Researcher: The target is a DUF4248 domain-containing protein from Porphyromonas macacae, and the binder is a nanobody. Both chains are numbered sequentially.
Target sequence: MEKASNRQYGPERAMLEFRAYTFKELAGTYFPKHDPRQASRNLNNLIKSDSELHNVLRSHGWKPGRRLLTPLQVSVIGQYLGRPEEFFEIFGQ
Starting nanobody, our first parent sequence: DVQLQESGGGLVQAGGSLRLSCAASGSILSFLQVGWWRQAPGKEREFVARILVNGRIRLADSVKGRFTISIDSAENTLALQMNRLKPEDTAVYYCFAQNSDNYWGQGTQVTVSS

In silico complex, binder last:
Amino acid sequence: MEKASNRQYGPERAMLEFRAYTFKELAGTYFPKHDPRQASRNLNNLIKSDSELHNVLRSHGWKPGRRLLTPLQVSVIGQYLGRPEEFFEIFGQ
Amino acid sequence: DVQLQESGGGLVQAGGSLRLSCAASGSILSFLQVGWWRQAPGKEREFVARILVNGRIRLADSVKGRFTISIDSAENTLALQMNRLKPEDTAVYYCFAQNSDNYWGQGTQVTVSS
């Protein structure tokens, strides 16, 4: 119950949509309680530490540092890491 | 300041089993992911297995069906059960935890003799 959080940077309970996202926007979707820099760092760390995910993303044209992710790249991320709401339940409401 | 300490390494015959444990100074469930990497002599450190904070597990293809990764929340430890060990599994095994930063243990030697 809770609206105990003092700060909410990304959308509350956002779902992953099949569309282009900026990397910052996607990170905020996964980590809405983290500031944008921390959210982006978290997402980048998860991608880089999973070499299979990293390789698949690169085969679909992704490069580190790019701001935009295609709908397919977003889908691949969701397939490997899970949906954003799976992370919401762990980090609280 | 996160501290990780591995244990359970040793010498074992091919076909044998070992169980590695990693104790963390903070709650192991507070990380975005925890896992195991290994490094054989003359090779780069390579991914073995990890658990994400959402509970999703991935294992390297070379260890699927033989290794199992788990968290014992009561003991606050990460474990790697290694079965049907092969000589090519010989390596230093490192516990890994990640939040905004990366944390590594000091490593534990696993040696598999033929």
């Amino acid at each position: 119950m809770e609206k105990a959080s003092n700060r909410q940077y990304g959308p509350e309970r956002a779902m992953l949509e099949f569309r282009a996202y900026t990397f910052k926007e996607l990170a905020g979707t996964y980590f809405p309680k983290h500031d944008p820099r921390q959210a982006s760092r978290n997402l980048n760390n998860l991608i880089k530490s999973d070499s299979e995910l990293h390789n698949v993303l690169r085969s679909h044209g992704w490069k580190p540092g790019r701001r935009l992710l295609t709908p397919l790249q977003v889908s691949v991320i969701g397939q490997y890491l899970g949906r954003p709401e799976e992370f919401f339940e762990i980090f609280g409401q | 300041d996160v501290q990780l300490q591995e244990s359970g390494g040793g010498l074992v015959q091919a076909g044998g089993s070992l169980r590695l444990s990693c104790a963390a100074s903070g709650s192991i469930l507070s990380f975005l992911q925890v896992g195991w990497w290994r490094q054989a002599p003359g090779k780069e450190r390579e991914f073995v297995a990890r658990i994400l904070v959402n509970g999703r597990i991935r294992l390297a293809d070379s260890v699927k069906g033989r290794f199992t990764i788990s968290i014992d929340s009561a003991e606050n430890t990460l474990a790697l059960q290694m079965n049907r060990l092969k000589p090519e599994d010989t390596a230093v095994y490192y516990c890994f935890a990640q939040n905004s930063d990366n944390y590594w243990g000091q490593g534990t030697q696993v040696t598999v003799s033929s």
No binding has been measured here: both the structures and the verdicts on binding come from computation, the verdicts resting on how the modelled interfaces score. Explain how Arg50Val + Arg56Leu, both in CDR2, changes binding to the target.

Modeller: It is predicted to erode binding severely, so the parent sequence stays. In the parent, the binder's Arg50 forms a salt bridge with the target's Asp50. Its Arg56 forms another with the target's Glu86 and packs on Gly82, though it also sits near the like-charged Arg83. The mutant has no reliable modelled pose, so its new contacts can't be read. A likely reason is that two positive charges facing acidic residues are replaced by neutral, greasy side chains. The pair can't say which loss matters more.

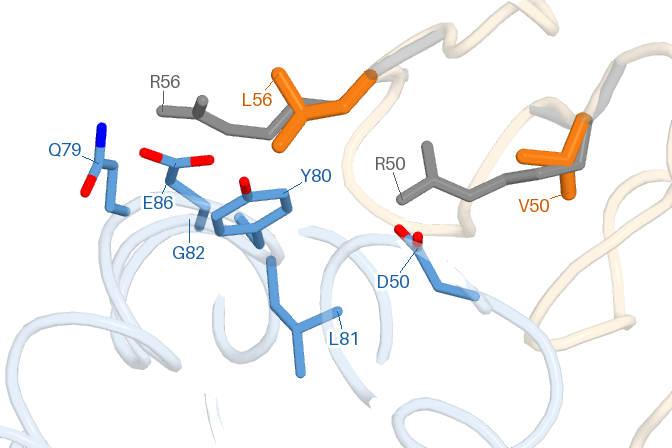
Close-up of Arg50Val + Arg56Leu laid onto the parent's pose, with the old side chains in gray, the new ones in orange and target residues, including Asp50, Gly82 and Glu86, in blue. Here and below, any dashes link polar atoms that lie close in one sampled model; a bond that most other predictions lack is treated as absent in the text.

Researcher: Does Gln33Met + Val53Gly, one swap in CDR1 and one in CDR2, bring about stronger binding than that of the parent sequence?

Modeller: No; predicted binding roughly matches the parent, which is kept. The binder's Gln33 packs on the target's Leu46 and hydrogen-bonds to Ser49, whereas Met33 only grazes those two. Val53 packs on the target's Phe87, Ile90 and Phe91, and Gly53 keeps just a faint touch on the first two. Meanwhile the binder's Gln98, in CDR3, gains hydrogen bonds to Ser49 and to the backbone of Asn45 and Leu46, while Arg58 stops packing on Asp50. The new polar contacts may offset the lost greasy ones.

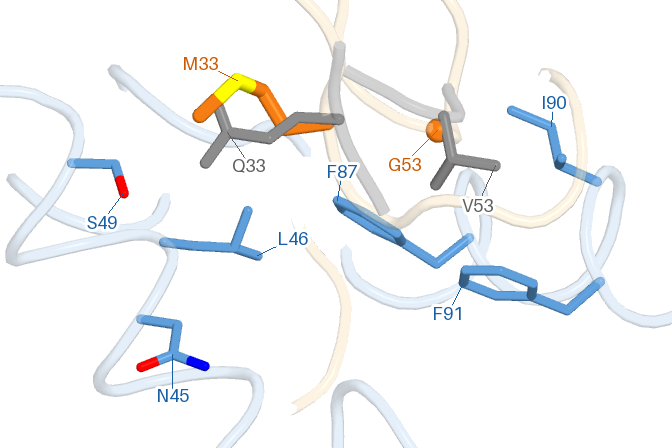
Close-up of Gln33Met + Val53Gly beside target residues Leu46, Ser49, Phe87, Ile90 and Phe91.

Researcher: In what direction, if any, would Val53Ile + Gln98Met move binding to the target? That is one swap in CDR2 and one in CDR3.

Modeller: Upward, by prediction, and plainly so; this mutant becomes the parent sequence. Val53 packs on the target's Phe87, Ile90 and Phe91. Ile53 stays on Phe87 and Ile90 but no longer reaches Phe91. Gln98 packs on the target's Asn45, and Met98 covers both Asn45 and Leu46, while the binder's Gln33 gives up its own packing on Leu46. The gain may come from larger or greasier side chains against a largely hydrophobic surface, but the two swaps arrived together and can't be credited separately.

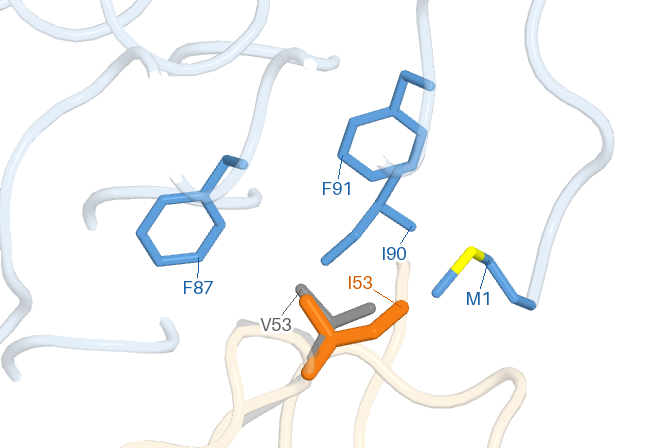
Close-up of Val53Ile near target residues Phe87, Ile90 and Phe91.

Researcher: For my report I need a short answer: what is the expected effect of Phe31Ile + Leu32Pro, side by side in CDR1?

Modeller: Expected to diminish binding greatly, so the parent sequence is unchanged. The binder's Phe31 makes only marginal contact with the target's Met1. Leu32 is more engaged, packing on the target's Phe31, Asn42 and Phe91. The mutant yields no pose that can be trusted, so what replaces those contacts is unknown. Proline is rigid and may disturb the loop that presents this greasy contact, though the pair leaves the blame unassigned.

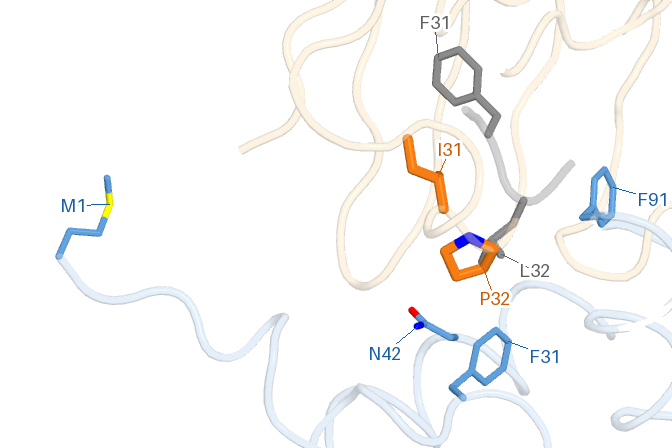
Close-up of Phe31Ile + Leu32Pro near target residues Met1, Phe31, Asn42 and Phe91.

Researcher: I'm worried Asn54Arg + Asn102Thr might wreck binding. Should I be? The first is in CDR2, the second in CDR3.

Modeller: Yes, binding is predicted to worsen dramatically, and the parent sequence stands. The binder's Asn54 is busy: its side chain hydrogen-bonds to the target's Glu86 and to the backbone of Leu81, and it packs on Glu86 and Phe87. Asn102 has only a glancing contact with the target's Asn45. No dependable pose emerges for the mutant. Arginine's positive charge might seem to suit Glu86, so its much greater size is the likelier problem, but this mutant doesn't separate the two swaps.

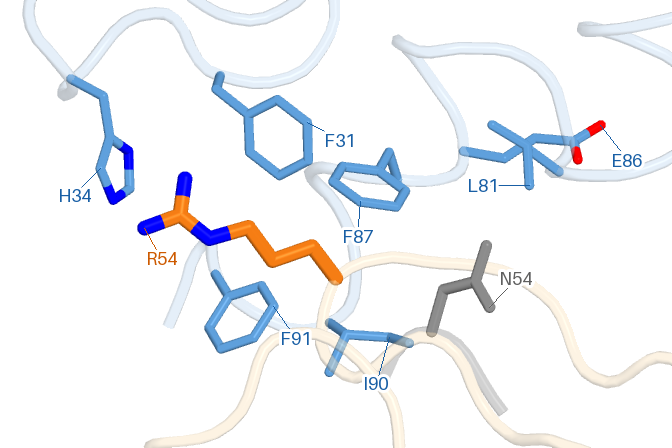
Close-up of Asn54Arg near target residues Leu81, Glu86, Phe87 and Ile90.

Researcher: Quick sanity check on Gln33Met + Asn99Asp, in CDR1 and CDR3: gain, loss, or wash?

Modeller: Gain, a plain one by prediction, and the mutant becomes the parent sequence. In the previous parent, Gln33 hydrogen-bonds to the target's Ser49; Met33 instead packs on Leu46 and Ser49. Asn99 packs on the target's Met1, and Asp99 keeps that packing while its side chain adds a hydrogen bond to Met1's backbone. Greasy contact at one position and an extra polar contact at the other could both help; their shares can't be told apart.

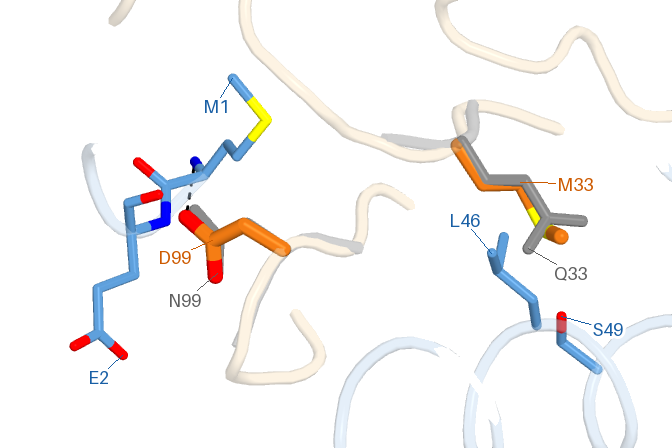
Close-up of Gln33Met + Asn99Asp near target residues Met1, Leu46 and Ser49.

Researcher: Explain how Arg58Met + Asp99Tyr, in CDR2 and CDR3, changes binding to the target.

Modeller: It is predicted to erode binding heavily, so the parent sequence remains. The binder's Arg58 forms salt bridges with the target's Asp50 and Glu52 and packs on Glu52 and Tyr80. Asp99 packs on the target's Met1 and hydrogen-bonds to its backbone. The mutant's pose is too uncertain to show what Met58 or Tyr99 does. Losing the positive charge opposite two acidic residues is a plausible cause, but the bulky tyrosine came along with it.

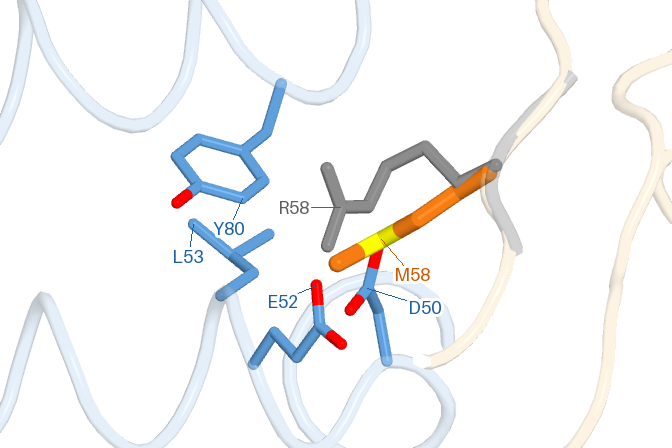
Close-up of Arg58Met laid onto the parent's pose, near target residues Asp50, Glu52 and Tyr80.

Researcher: Does Arg56Thr + Met98Ile, in CDR2 and CDR3, bring about stronger binding than that of the parent sequence?

Modeller: No, predicted binding weakens by a wide margin, and the parent sequence is kept. The binder's Arg56 forms a salt bridge with the target's Glu86 and packs on Gly82 and Glu86, despite the nearby Arg83. Met98 packs on the target's Asn45 and Leu46. Again the model settles on no trustworthy pose. Threonine is short and uncharged, so it can't replace the salt bridge, which probably hurts; how much the isoleucine adds is unclear.

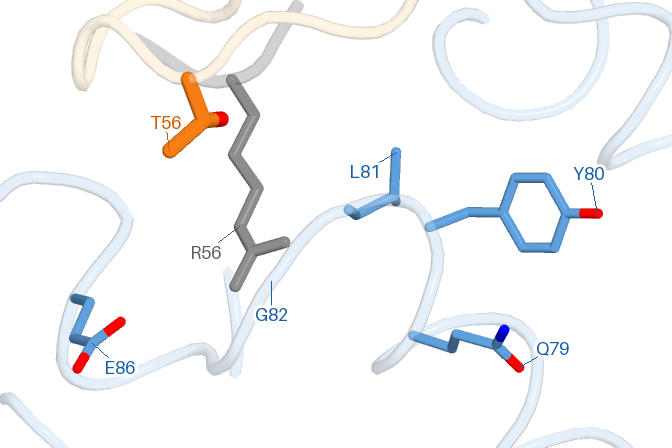
Close-up of Arg56Thr near target residues Leu81, Gly82 and Glu86.

Researcher: In what direction, if any, would Phe31Val + Asp99Met, in CDR1 and CDR3, move binding to the target?

Modeller: Downward, by prediction, though not as a collapse; the parent sequence holds. The binder's Phe31 has just a slight contact with the target's Met1, while Asp99 packs on Met1 and hydrogen-bonds to its backbone. Neither Val31 nor Met99 keeps a lasting contact with the target, and the binder's Met33 also loses its packing on Ser49. Methionine can't replace Asp99's polar contact, which may explain part of the drop, but the swaps weren't separated.

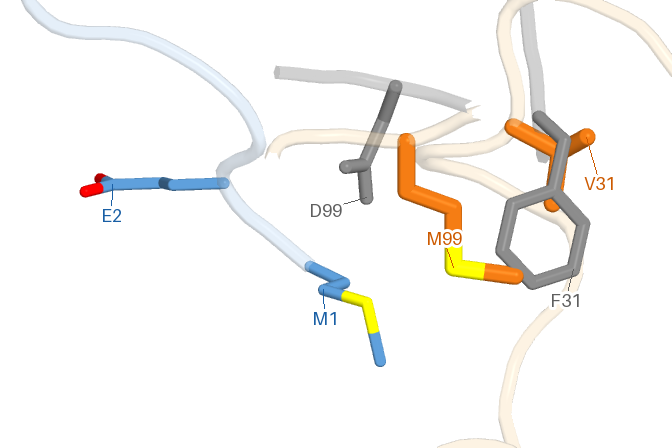
Close-up of Phe31Val + Asp99Met near target residues Met1 and Glu2.

Researcher: For my report, briefly: what is the expected effect of Met33Gly, in CDR1, on binding?

Modeller: Expected to enhance binding plainly, and the mutant becomes the parent sequence. Met33 packs on the target's Leu46 and Ser49, and Gly33, with no side chain, holds no steady contact of its own. Its neighbours take over: the binder's Leu52 now packs on Leu46, and Met98 extends onto Ser49. Perhaps the smaller residue leaves room for them. That is a tentative reading, since the contacts alone don't show why the exchange should come out ahead.

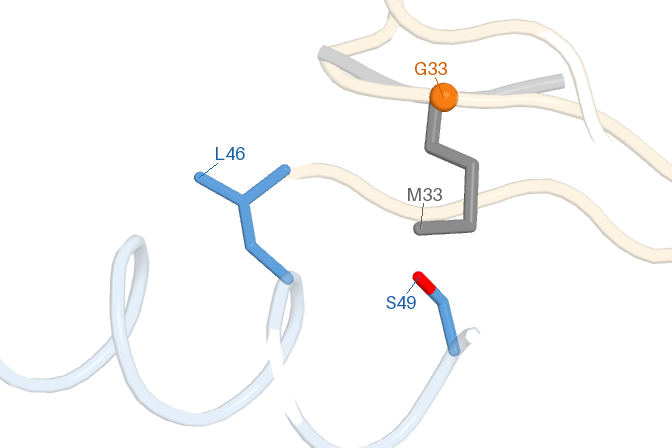
Close-up of Met33Gly near target residues Leu46 and Ser49.

Researcher: I'm worried Leu52Glu + Ile53Glu, neighbours in CDR2, might wreck binding. Should I be?

Modeller: Yes, binding is predicted to worsen drastically, so the parent sequence stays. The binder's Leu52 packs on the target's Leu46 and Leu81, and Ile53 packs on Phe87 and Ile90. With both replaced, no pose can be relied on. Negative charges are a poor match for these greasy target residues, which likely accounts for the loss, though the mutant can't rank the two positions.

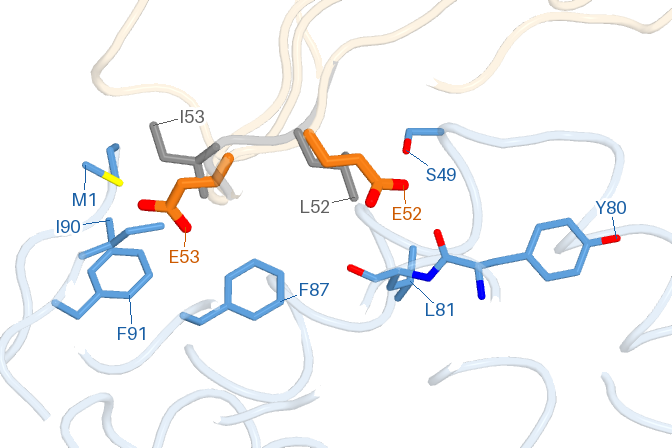
Close-up of Leu52Glu + Ile53Glu laid onto the parent's pose, near target residues Leu81, Phe87 and Ile90.

Researcher: Quick sanity check on Asn54Lys, in CDR2: gain, loss, or wash?

Modeller: Loss, and a large one by prediction; the parent sequence is retained. The binder's Asn54 hydrogen-bonds through its side chain to the target's Glu86 and to Leu81's backbone, and packs on Glu86 and Phe87. Lys54 gives no pose firm enough to read. It carries a charge opposite to that of Glu86, so attraction alone doesn't seem to be enough; the longer side chain may simply fit poorly where the compact asparagine sits.

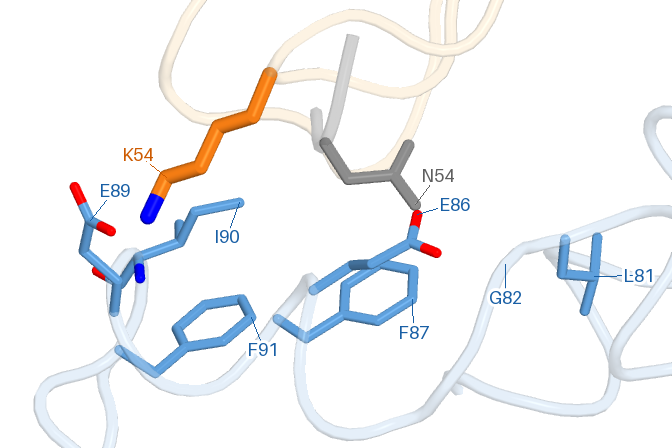
Close-up of Asn54Lys laid onto the parent's pose, near target residues Leu81, Glu86 and Phe87.

Researcher: Explain how Leu32Gly, in CDR1, changes binding to the target.

Modeller: It is predicted to erode binding severely, leaving the parent sequence in place. The binder's Leu32 packs on the target's Phe31, Asn42 and Phe91. Glycine has no side chain to fill that role, and the mutant lacks a credible pose. The probable cause is the lost greasy contact, and here a single swap carries the whole effect.

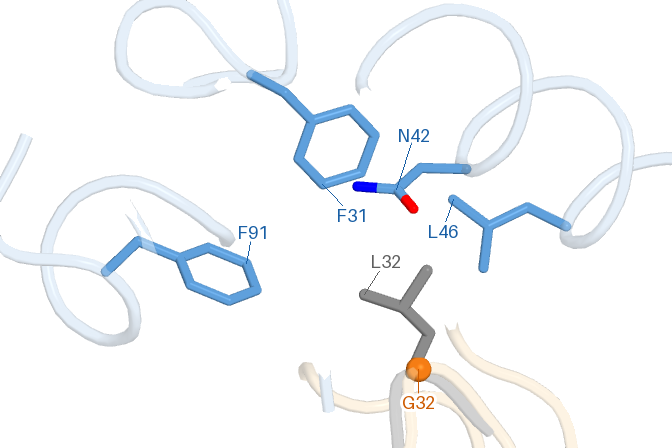
Close-up of Leu32Gly laid onto the parent's pose, near target residues Phe31, Asn42 and Phe91.

Researcher: Does Met98Gln + Asp99Asn, both in CDR3, bring about stronger binding than that of the parent sequence?

Modeller: No, predicted binding weakens clearly, and the parent sequence stays. The binder's Met98 packs on the target's Asn45, Leu46 and Ser49. Gln98 still packs on Leu46 and hydrogen-bonds to Ser49 and to Asn45's backbone. Asp99 packs on Met1, despite the like-charged Glu2 nearby; Asn99 loses that packing but keeps its own backbone's hydrogen bond to Asn45. The binder's Leu52 also leaves Leu46, and Arg58 no longer packs on Asp50. Trading greasy contact for polar contact may cost more than it returns, with the two swaps' shares unresolved.

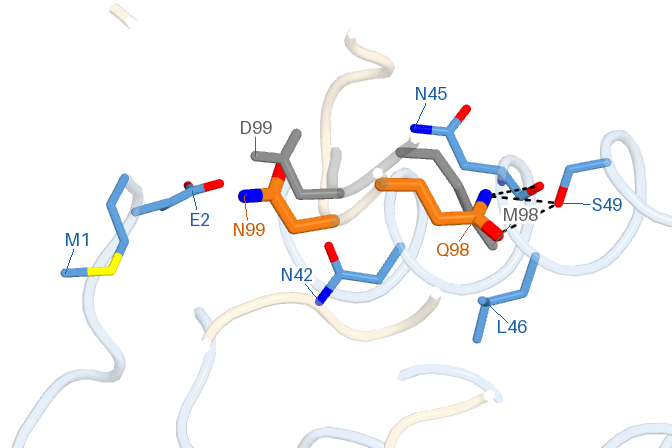
Close-up of Met98Gln + Asp99Asn near target residues Met1, Asn45, Leu46 and Ser49.

Researcher: In what direction, if any, would Arg50Lys, in CDR2, move binding to the target?

Modeller: Sharply downward, by prediction, so the parent sequence is unchanged. The binder's Arg50 forms a salt bridge with the target's Asp50 and hydrogen-bonds to Tyr80's backbone. Lys50 only packs on Asp50, and its side chain hydrogen-bonds instead to Ser49 and Leu46's backbone. The binder's Leu52 loses Leu46, and Arg58 loses its packing on Asp50. Lysine keeps the positive charge, so charge alone seems insufficient; the lost salt bridge is the likeliest reason.

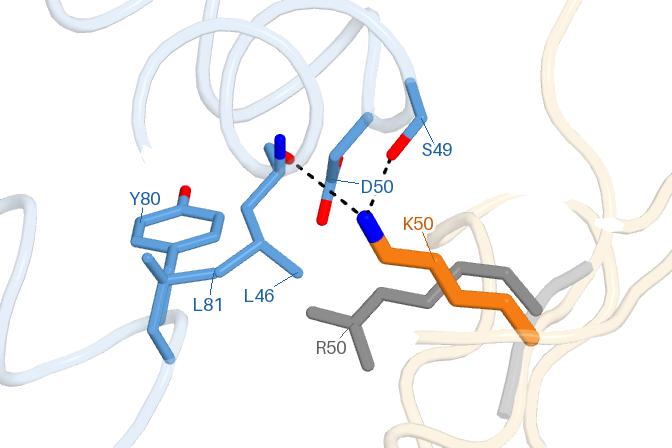
Close-up of Arg50Lys near target residues Leu46, Ser49, Asp50 and Tyr80.

Researcher: For my report, a short answer again: what is the expected effect of Arg56Thr, in CDR2, on binding?

Modeller: Expected to diminish binding greatly; the parent sequence stands. The binder's Arg56 packs on the target's Gly82 and forms a salt bridge with Glu86. Thr56 instead packs on Leu81 and hydrogen-bonds to its backbone, while the binder's Ile53 gains packing on Phe91. Those additions don't rescue the mutant, presumably because an uncharged side chain can't pair with Glu86. With no partner swap, the loss belongs to this position.

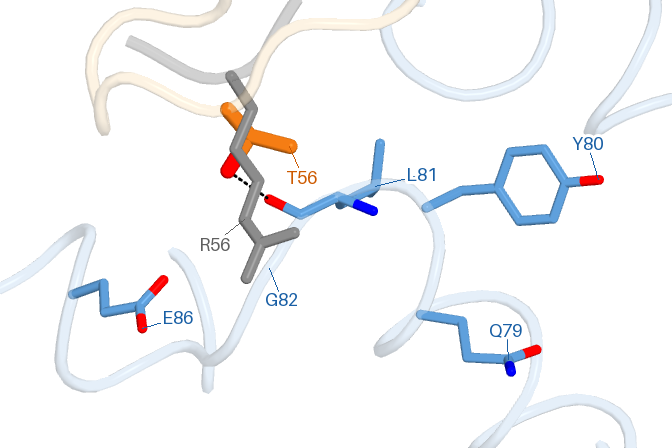
Close-up of Arg56Thr near target residues Leu81, Gly82 and Glu86.

Researcher: I'm worried Leu32Thr, in CDR1, might wreck binding. Should I be?

Modeller: Yes, binding is predicted to worsen, though less drastically than with Leu32Gly; the parent sequence remains. Leu32 packs on the target's Phe31, Asn42 and Phe91. Thr32 keeps the first two, adds Leu46 and Phe87, and hydrogen-bonds to Asn42, but loses Phe91. The binder's Ile53 picks up Phe91, while Arg56 comes close to the like-charged Arg83. The contact list looks respectable, so it doesn't fully explain the drop; threonine's smaller, more polar side chain may suit this greasy spot less well.

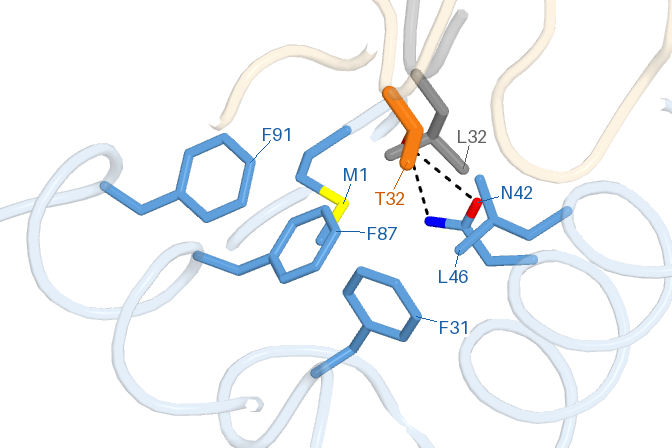
Close-up of Leu32Thr near target residues Phe31, Asn42, Leu46, Phe87 and Phe91.

Researcher: Quick sanity check on Asn54Arg, in CDR2, on its own: gain, loss, or wash?

Modeller: Loss, again a large one by prediction, and the parent sequence is kept. Asn54's hydrogen bonds to the target's Glu86 and Leu81's backbone, and its packing on Glu86 and Phe87, have no readable replacement, because the mutant's pose isn't reliable. Arginine's size is the likely trouble, as with lysine. This swap alone is enough for a large loss, so the earlier pair with Asn102Thr needs no contribution from Asn102Thr to explain its result.

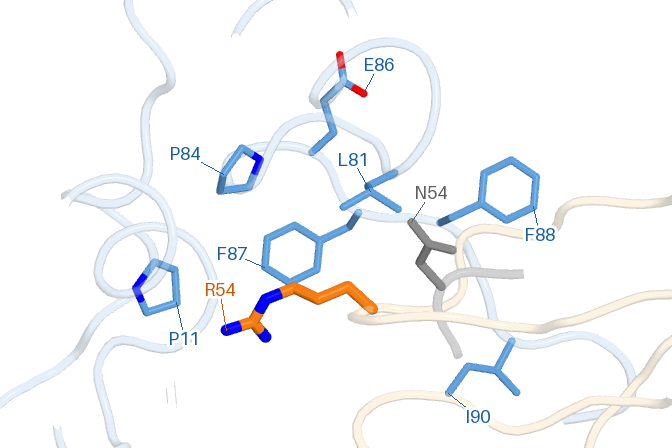
Close-up of Asn54Arg near target residues Leu81, Glu86, Phe87 and Ile90.

Researcher: Which sequence is best overall, and what does this target want from a binder?

Modeller: The best is the parent sequence that came out of Met33Gly. Against the starting nanobody it carries Gln33Gly, Val53Ile, Gln98Met and Asn99Asp, and its predicted binding is far better, with moderate confidence in the modelled interface.
Final sequence: DVQLQESGGGLVQAGGSLRLSCAASGSILSFLGVGWWRQAPGKEREFVARILINGRIRLADSVKGRFTISIDSAENTLALQMNRLKPEDTAVYYCFAMDSDNYWGQGTQVTVSS

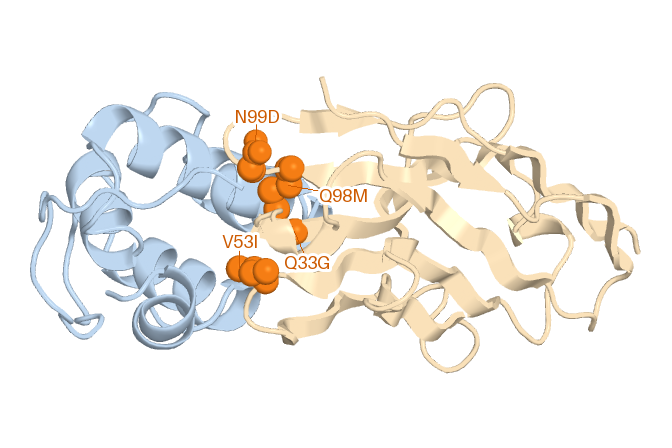
The whole final complex, with the target in pale blue, the binder in pale orange and the side chains that differ from the start as orange spheres.

Modeller: The predictions favor a binder that matches two kinds of surface. For the target's acidic residues, they favor arginine at binder positions 50 and 56, facing Asp50 and Glu86; even lysine fails at 50. Arg58, facing Asp50 and Glu52, looks valuable too, but was only changed alongside Asp99.

For the greasy surface, they favor leucine at 32, where glycine and threonine both lose. Leu52 and Ile53 appear to suit Leu46, Leu81, Phe87 and Ile90, and acidic residues there are best avoided, though they were only tested together. Position 53 may tolerate trimming, since glycine there broke even alongside Gln33Met.

Between these surfaces, position 54 wants a compact, polar asparagine; long, positively charged side chains are predicted to do badly despite nearby Glu86. Position 33 favors glycine over methionine. In CDR3, Met98 and Asp99 look favorable, but every test of either came with another swap, so that advice is the least certain.